# Substitutions in a nanobody against dephospho-CoA kinase

The target is dephospho-CoA kinase from Actinomycetota.

Target sequence: MFVAGLTGGIGSGKTTFASLLAERGAQIIDADALGRNALRPDQPTWHSVVGQFGDAILQANSLDIDRKRLAAIVFSEPNKLAALNAIVHPVIIKGIADHLERLANTGEIVVLDAALIAELGLEASLDALIAVTAANRVRKERLQRARDMDPLDIEARMNAQMDPEEVAARADIVVRNDGTFEDLVTEADRVWAELEELRDSKQPS

Starting nanobody: QLQLVESGGGLVQAGGSMRLSCAASRNIILYYMGWHRQAPGKQRELVAKIGIDSTDYADSVKGRFTISRDNTKNTVYLQMNSLKVEDTAVYYCAARHFGGREPYWGQGTQVTVSS

Computed backbone of the complex, before any changes:
């Protein structure tokens, strides 16, 4: 098994790039899906989160957690964010561990969110880091067109993120997504071949 | 590199209890942690193994030994109850990353059970 971390700022095309790697055979561990599944009403973590933050976080006439409302509560409150993470991180870690355990002793290439792995303190588990970058102008255009986001909100989110050049300097593989989708497909072919070579140079058990 | 340091071994009377500890130099969350033992003139054998929520025991220790982990302290424990003379061995801590090839080993701690 070979484990690649994937990172990219908002509007970089990271999610699209992950999908292109999946088409070539990458095993994608979707941490957002793990987090969503942990917050389903039939989960123990749902009870802990609702107990911590109260019924006000629920959708109207529903047991489903309103993720936007929960995000708003923890956004500017470091202690509340830490409390939420203490409840949710163990379940996300278990989900990651179960996936990696299943793929252990295989020739699979696994792709994980690198920012999440760093947040969990698990950076040493990554065999390589892939950075997907794009020029700030290109990112703004994509976010305004595809997500219908307010330009001031886009600017604020981009400014809260690490400088793309710092991220690229730390990565083993850099993908510059400033061009067309076809350019990104070409990059996916290049990166996939590089990942296969890196996997084959690792001594499998 | 992951380093493992065992402690808590020594001399104990048959029927007694002992707790072994294994301190890891790094986060162990994505590791299979385990205890192996090697008696004089014998091959090293698995005693107990722990994943995130799963445990497995050798038949010879089931019901007497309990493996546990504290990921916040990067530490694994082996609680040994109802000890027998046959439990006398060097006990080794082992760690294997889920994606890893070779296990990491501690240097071992001696457990001696006297009759």
């Amino acid at each position: 098994m070979f484990v690649a971390g994937l990172t990219g700022g908002i509007g970089s095309g990271k999610t699209t790039f992950a999908s292109l790697l999946a088409e070539r055979g990458a095993q994608i561990i979707d941490a957002d899906a793990l987090g969503r599944n942990a917050l389903r009403p039939d989960q123990p973590t749902w009870h802990s989160v609702v107990g911590q933050f109260g019924d006000a976080i629920l959708q109207a006439n529903s047991l489903d957690i309103d993720r936007k409302r929960l995000a708003a509560i923890v956004f500017s409150e470091p202690n509340k964010l830490a409390a939420l993470n203490a409840i949710v991180h163990p379940v996300i870690i278990k989900g990651i561990a179960d996936h990696l355990e299943r793929l252990a002793n295989t020739g699979e290439i696994v792709v994980l969110d690198a920012a999440l792995i760093a947040e969990l303190g698990l950076e040493a588990s990554l065999d390589a880091l892939i950075a997907v970058t794009a020029a700030n102008r290109v990112r703004k255009e994509r976010l305004q067109r595809a997500r219908d986001m307010d330009p001031l909100d886009i600017e604020a989110r981009m400014n809260a993120q690490m400088d793309p050049e710092e991220v690229a300097a730390r990565a083993d593989i850099v993908v510059r997504n400033d061009g067309t989708f076809e350019d990104l497909v070409t990059e996916a072919d290049r990166v996939w071949a590089e990942l296969e070579e890196l996997r084959d140079s690792k001594q499998p058990s | 590199q992951l380093q493992l340091v065992e402690s808590g071994g020594g001399l104990v009377q048959a029927g007694g209890s002992m707790r072994l500890s294994c301190a890891a130099s790094r986060n162990i969350i994505l590791y299979y942690m385990g205890w192996h033992r090697q008696a004089p003139g014998k091959q090293r054998e698995l005693v107990a193994k722990i994943g995130i929520d799963s445990t497995d025991y050798a038949d010879s220790v089931k019901g007497r030994f309990t493996i546990s982990r504290d990921n916040t302290k990067n530490t694994v424990y082996l609680q040994m109850n109802s000890l027998k003379v046959e439990d006398t061995a060097v006990y080794y801590c082992a760690a294997r990353h889920f994606g890893g090839r070779e296990p990491y080993w501690g240097q071992g701690t001696q457990v001696t059970v006297s009759s």

Every structure and outcome here comes from a model's prediction of the interface, not from measurement.

## Mutant 1: tyrosine 32 to arginine

The starting nanobody is our first reference, the best design so far. Its CDR1 residue Tyr32, here changed to arginine, rests against target Glu101.

Predicted affinity decreases sharply, and no reliable binding pose emerges. Although arginine could pair with glutamate, this spot seems to prefer an aromatic ring.

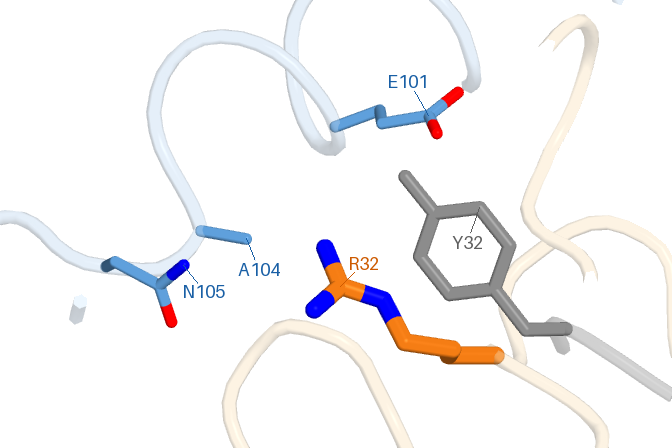
Tyrosine 32 to arginine near target Glu101, with the old side chain gray, the new one orange and target residues blue. Here and below, any dashes link polar atoms that lie close in one sampled model; the text counts only contacts that most of the models share.

## Mutant 2: leucine 30 to tryptophan, isoleucine 52 to leucine, arginine 96 to lysine

Each binder loop receives one substitution. Leu30 in CDR1 contacts target Ala97, Leu100 and Leu122, Ile52 in CDR2 meets target Lys94 and Ala97, and Arg96 in CDR3 grazes target Asn105 and Ser205.

This mutant scores below the reference and cannot be placed with confidence. Tryptophan may be too bulky for leucine's site, but the three effects cannot be separated.

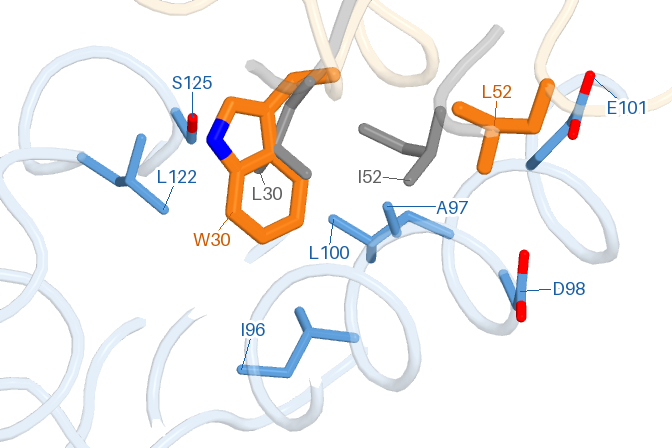
Leucine 30 to tryptophan and isoleucine 52 to leucine, with target Ala97, Leu100 and Leu122.

## Mutant 3: isoleucine 29 to leucine

Binder Ile29, in CDR1, leans on target Ile93. Leucine keeps its size but moves the branch point.

Predicted affinity decreases. The pose is uncertain, so contacts offer no explanation.

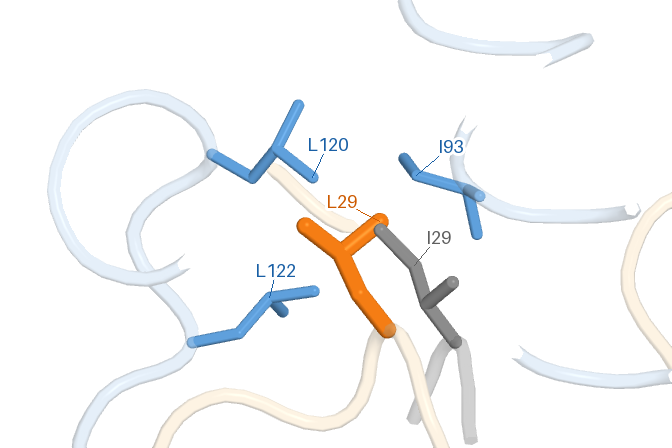
Isoleucine 29 to leucine beside target Ile93, Leu120 and Leu122.

## Mutant 4: isoleucine 29 to asparagine, serine 54 to lysine, histidine 97 to threonine

Binder Ile29 touches target Ile93, and His97 in CDR3 lies against target Ser125. Ser54 in CDR2 has no consistent partner.

The mutant scores above the reference and replaces it, carrying all three substitutions forward. Asn29 still meets target Ile93, Lys54 remains unengaged, and Thr97 brushes target Ala124. Binder Asn27 gains a hydrogen bond to the backbone of target Leu120, and binder Leu30 reaches target Ile96, while binder Gly99 loses its backbone hydrogen bond to target Lys202. A better-seated CDR1 may explain the gain, though no single substitution can claim it.

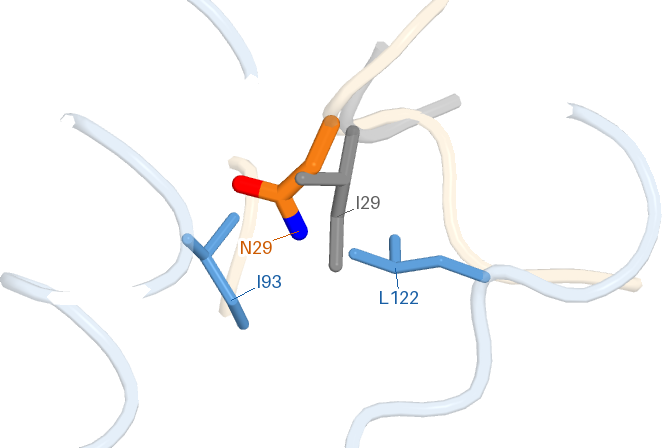
Isoleucine 29 to asparagine beside target Ile93 and Leu122.

## Mutant 5: glycine 99 to valine

Valine adds a branched side chain to CDR3, where Gly99 lightly contacts target Met1, Ala104 and Lys202.

A large decrease in predicted affinity follows, with no dependable pose. The loop may need glycine's small size or backbone freedom.

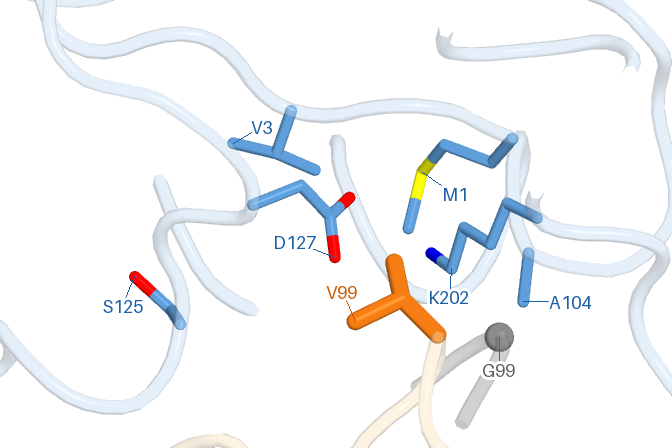
Glycine 99 to valine, laid onto the reference pose, near target Met1, Ala104 and Lys202.

## Mutant 6: tyrosine 32 to arginine

Arginine is now tried in the updated reference, whose Tyr32 still lies against target Glu101.

The result scores far below the reference and lacks a convincing pose, again suggesting that a complementary charge cannot replace the ring.

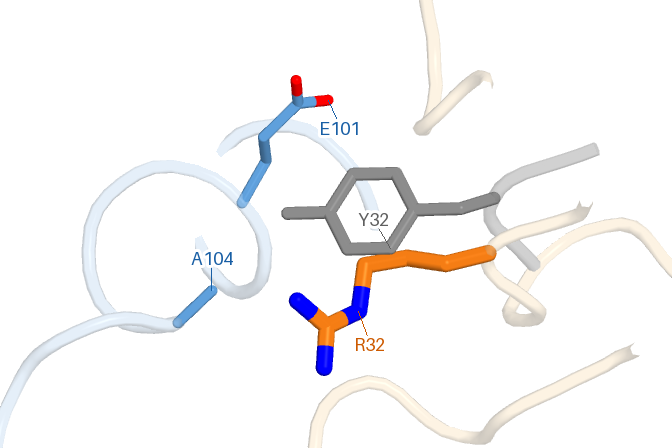
Tyrosine 32 to arginine with target Glu101 and Ala104.

## Mutant 7: leucine 30 to isoleucine

Binder Leu30 nestles among target Ile96, Ala97, Leu100, Leu122 and Ser125. Isoleucine is similarly hydrophobic but branches closer to the backbone.

Predicted affinity decreases steeply, leaving the pose unresolved. This largely nonpolar patch probably selects for shape as well as hydrophobicity.

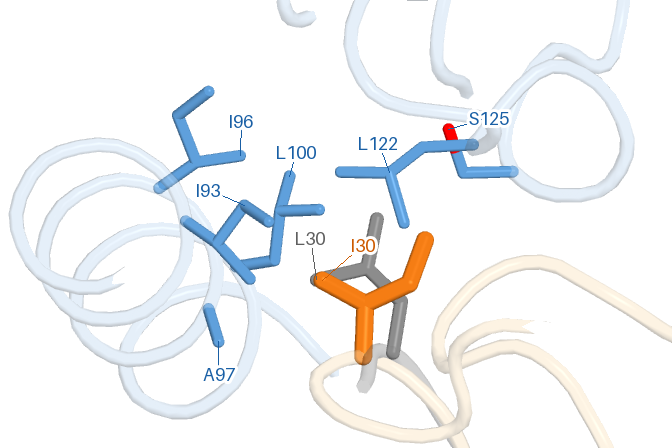
Leucine 30 to isoleucine among target Ile96, Ala97, Leu100 and Leu122.

## Mutant 8: leucine 30 to isoleucine, tyrosine 32 to arginine, arginine 101 to lysine

Binder Leu30 occupies the nonpolar patch, Tyr32 meets target Glu101, and Arg101 in CDR3 skims target Gln203.

The combination scores far below the reference, without a reliable pose. Both CDR1 substitutions are costly alone, so we learn little about the lysine.

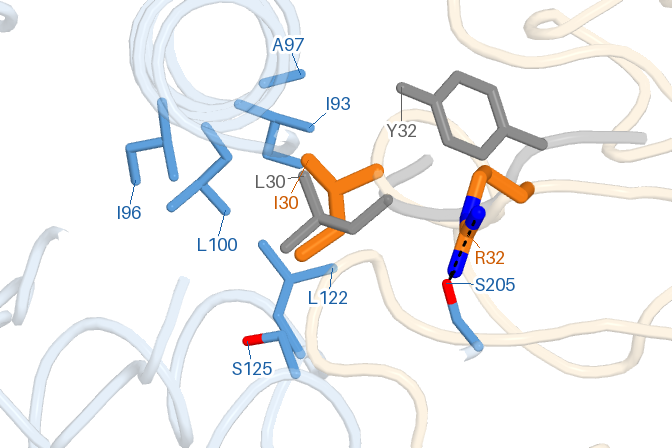
Leucine 30 to isoleucine and tyrosine 32 to arginine, with target Ile96, Leu100 and Leu122.

## Mutant 9: asparagine 29 to tyrosine, isoleucine 52 to lysine, phenylalanine 98 to valine

Binder Asn29 touches target Ile93. Ile52 lies along target Lys94, Ala97, Asp98 and Glu101, its backbone hydrogen-bonded to that glutamate. Phe98 in CDR3 covers target Ala97, Leu100 and Glu101.

Predicted affinity decreases greatly, and the binder's placement becomes uncertain. Losing phenylalanine's broad contact with the helix is one plausible cause, but either other substitution could contribute.

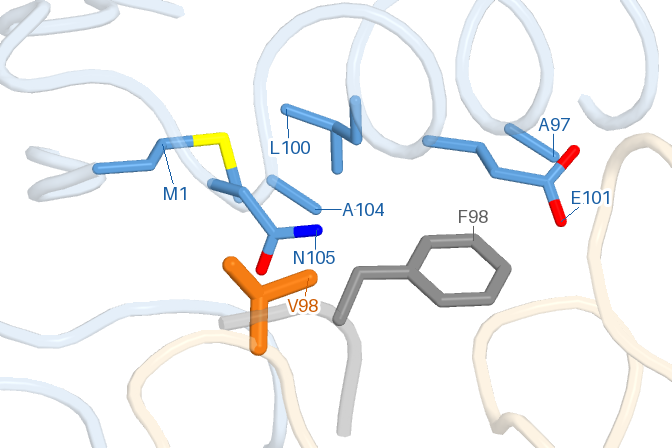
Phenylalanine 98 to valine, laid onto the reference pose, near target Ala97, Leu100 and Glu101.

## Mutant 10: tyrosine 32 to lysine, glycine 99 to arginine, arginine 101 to lysine

Binder Tyr32 sits on target Glu101. In CDR3, Gly99 grazes target Met1, Ala104 and Lys202, and Arg101 just reaches target Gln203.

The mutant scores far below the reference and yields no trustworthy contacts. Replacing both the ring and the glycine, each already sensitive alone, probably accounts for this.

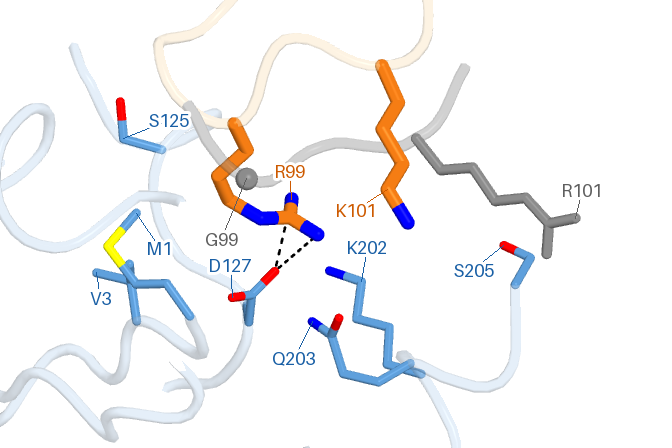
Glycine 99 to arginine and arginine 101 to lysine, with target Met1, Lys202 and Gln203.

## Mutant 11: isoleucine 52 to glycine

Glycine removes the CDR2 side chain that contacts target Lys94, Ala97, Asp98 and Glu101.

Predicted affinity increases greatly, and this mutant becomes the reference. Gly52 gives up that packing but keeps the backbone hydrogen bond to target Glu101. In CDR3, Thr97 settles against target Ala124, and Gly99 regains its backbone bond to target Lys202. Isoleucine, a bulky nonpolar group among mostly charged residues, may have been keeping the binder from seating fully. A side chain with many contacts is not necessarily a helpful one.

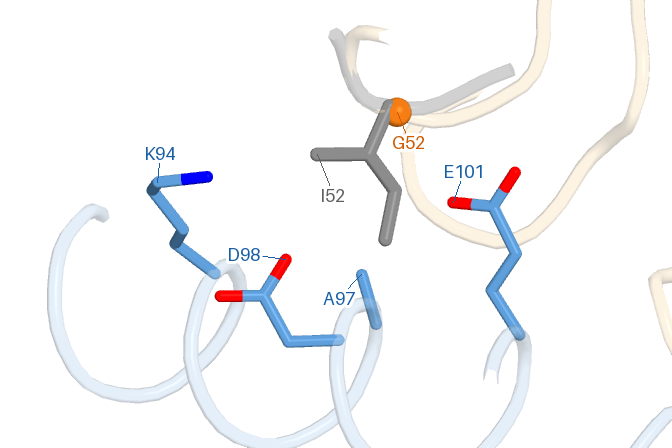
Isoleucine 52 to glycine beside target Lys94, Ala97, Asp98 and Glu101.

## Mutant 12: aspartate 56 to asparagine, threonine 97 to aspartate, arginine 101 to leucine

Binder Thr97 rests on target Ala124, while Asp56 in CDR2 and Arg101 in CDR3 have no lasting contacts in this reference.

The mutant scores far below the reference, with no clear pose. Placing a charged aspartate against alanine may be costly, although its effect is not isolated.

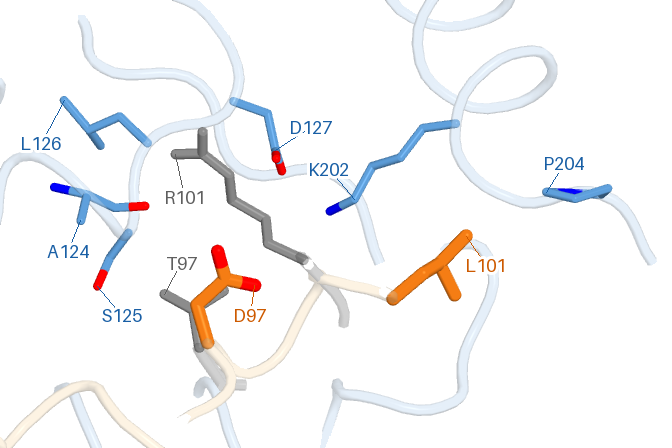
Arginine 101 to leucine and threonine 97 to aspartate, laid onto the reference pose, near target Ala124, Ser125 and Lys202.

## Mutant 13: leucine 30 to isoleucine, threonine 97 to histidine, glycine 99 to serine

Binder Leu30 fills the nonpolar patch, Thr97 meets target Ala124, and the Gly99 backbone bonds to target Lys202.

Predicted affinity decreases sharply, despite new hydrogen bonds. His97 bonds to the backbone of target Ala124 and Ser125, and Ser99 keeps the backbone bond to target Lys202 while adding one from its side chain. However, Ile30 loses target Ile96 and Leu100 as it picks up Ala124, and binder Asn27 loses its bond to target Leu120. The added polar contacts apparently cannot offset a disturbed CDR1, and the CDR3 substitutions may carry costs of their own.

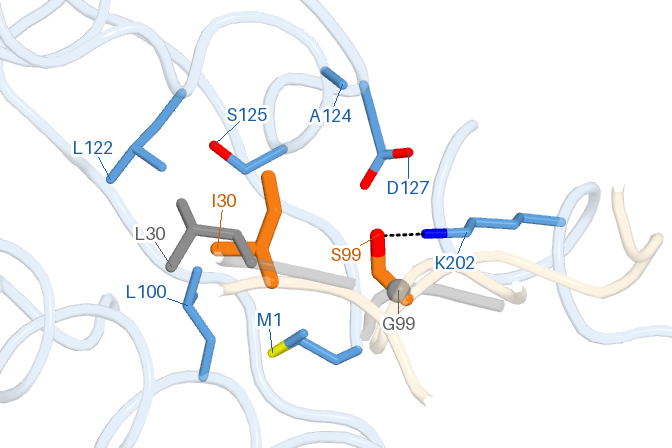
Leucine 30 to isoleucine and glycine 99 to serine, with target Leu100, Leu122 and Lys202.

## Mutant 14: aspartate 53 to glycine, threonine 97 to leucine, proline 103 to leucine

Asp53 in CDR2 forms a salt bridge with target Lys94, though it also sits near the like-charged target Asp98. In CDR3, Thr97 touches target Ala124, and Pro103 has no regular partner.

This combination scores far below the reference, its pose undetermined. The lost salt bridge, crowding at binder position 97 or a reshaped CDR3 could each be responsible.

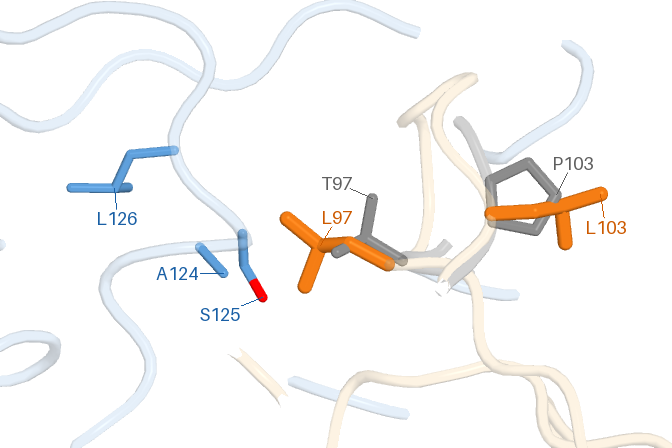
Threonine 97 to leucine and proline 103 to leucine, laid onto the reference pose, near target Ala124, Ser125 and Leu126.

## Mutant 15: glycine 99 to tyrosine

Tyrosine introduces a large ring where the binder's Gly99 backbone bonds to target Lys202.

Predicted affinity decreases heavily, and no credible pose remains. As with valine, the loop seems unable to accommodate the bulk.

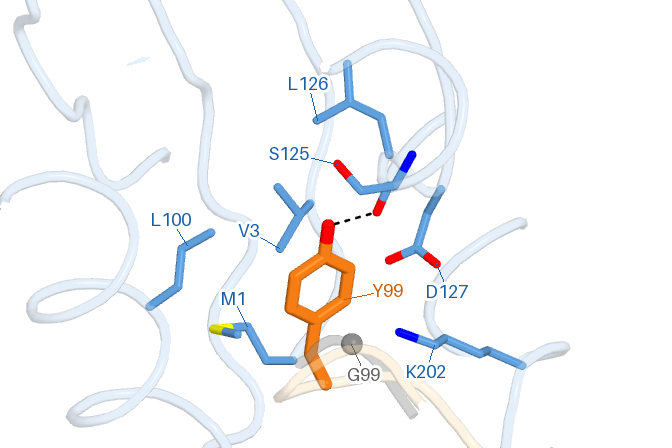
Glycine 99 to tyrosine near target Met1, Asp127 and Lys202.

## Mutant 16: threonine 97 to histidine

Binder Thr97, which lies against target Ala124, reverts to its starting identity.

The reversion scores below the reference. His97 contacts target Ser125 instead, suggesting that the smaller threonine fits this surface better, at least in this background.

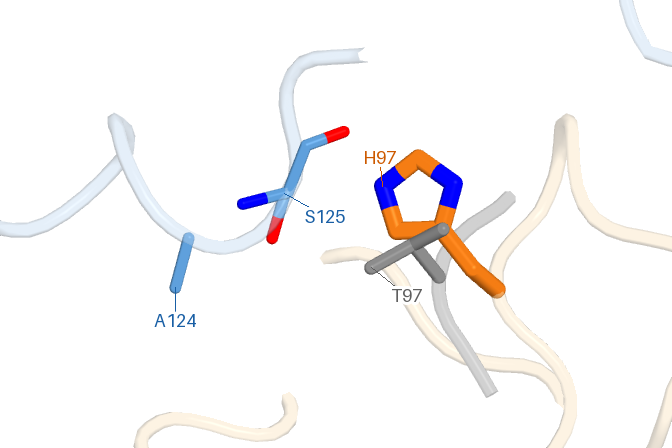
Threonine 97 to histidine beside target Ala124 and Ser125.

## Mutant 17: tyrosine 32 to arginine

With Gly52 now in the binder, arginine again replaces the Tyr32 ring that contacts target Glu101.

Predicted affinity decreases sharply, with no reliable pose. The same result in three backgrounds points to a consistent preference for tyrosine's packing.

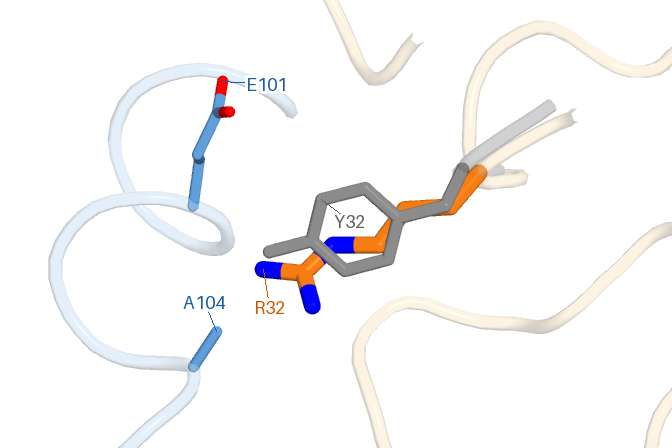
Tyrosine 32 to arginine near target Glu101 and Ala104.

## The resulting design

The best design is mutant 11, which scores far above the start and has a moderately confident predicted interface. It carries isoleucine 29 to asparagine, isoleucine 52 to glycine, serine 54 to lysine and histidine 97 to threonine.

Final nanobody: QLQLVESGGGLVQAGGSMRLSCAASRNINLYYMGWHRQAPGKQRELVAKIGGDKTDYADSVKGRFTISRDNTKNTVYLQMNSLKVEDTAVYYCAARTFGGREPYWGQGTQVTVSS

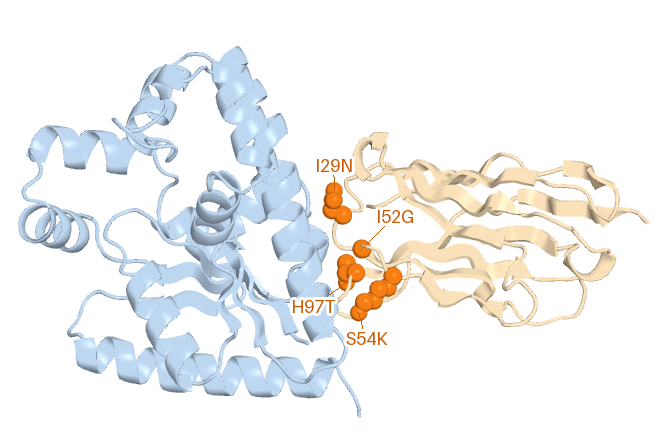
The final complex, with the target pale blue, the binder pale orange and side chains that differ from the start as orange spheres.

## What this target wants from a binder

The predictions favor close packing on the target helix spanning Ile93 to Glu101 and on nearby Leu122. That packing comes mainly from the binder's leucine at 30, tyrosine at 32 and phenylalanine at 98, although the last is never changed alone. Modelled polar contacts surround it: binder Asn27 to the backbone of target Leu120, binder Asp53 to target Lys94, and the binder's backbone at 52 and 99 to target Glu101 and Lys202, respectively.

Beside this core, the predictions favor small binder residues: glycine at 52 and 99, and threonine over histidine at 97. Asn29 and Lys54 are compatible, but their individual value is unknown. The predictions disfavor trading Tyr32 for a positive charge, adding bulk at 99, and treating leucine and isoleucine as interchangeable at 29 or 30.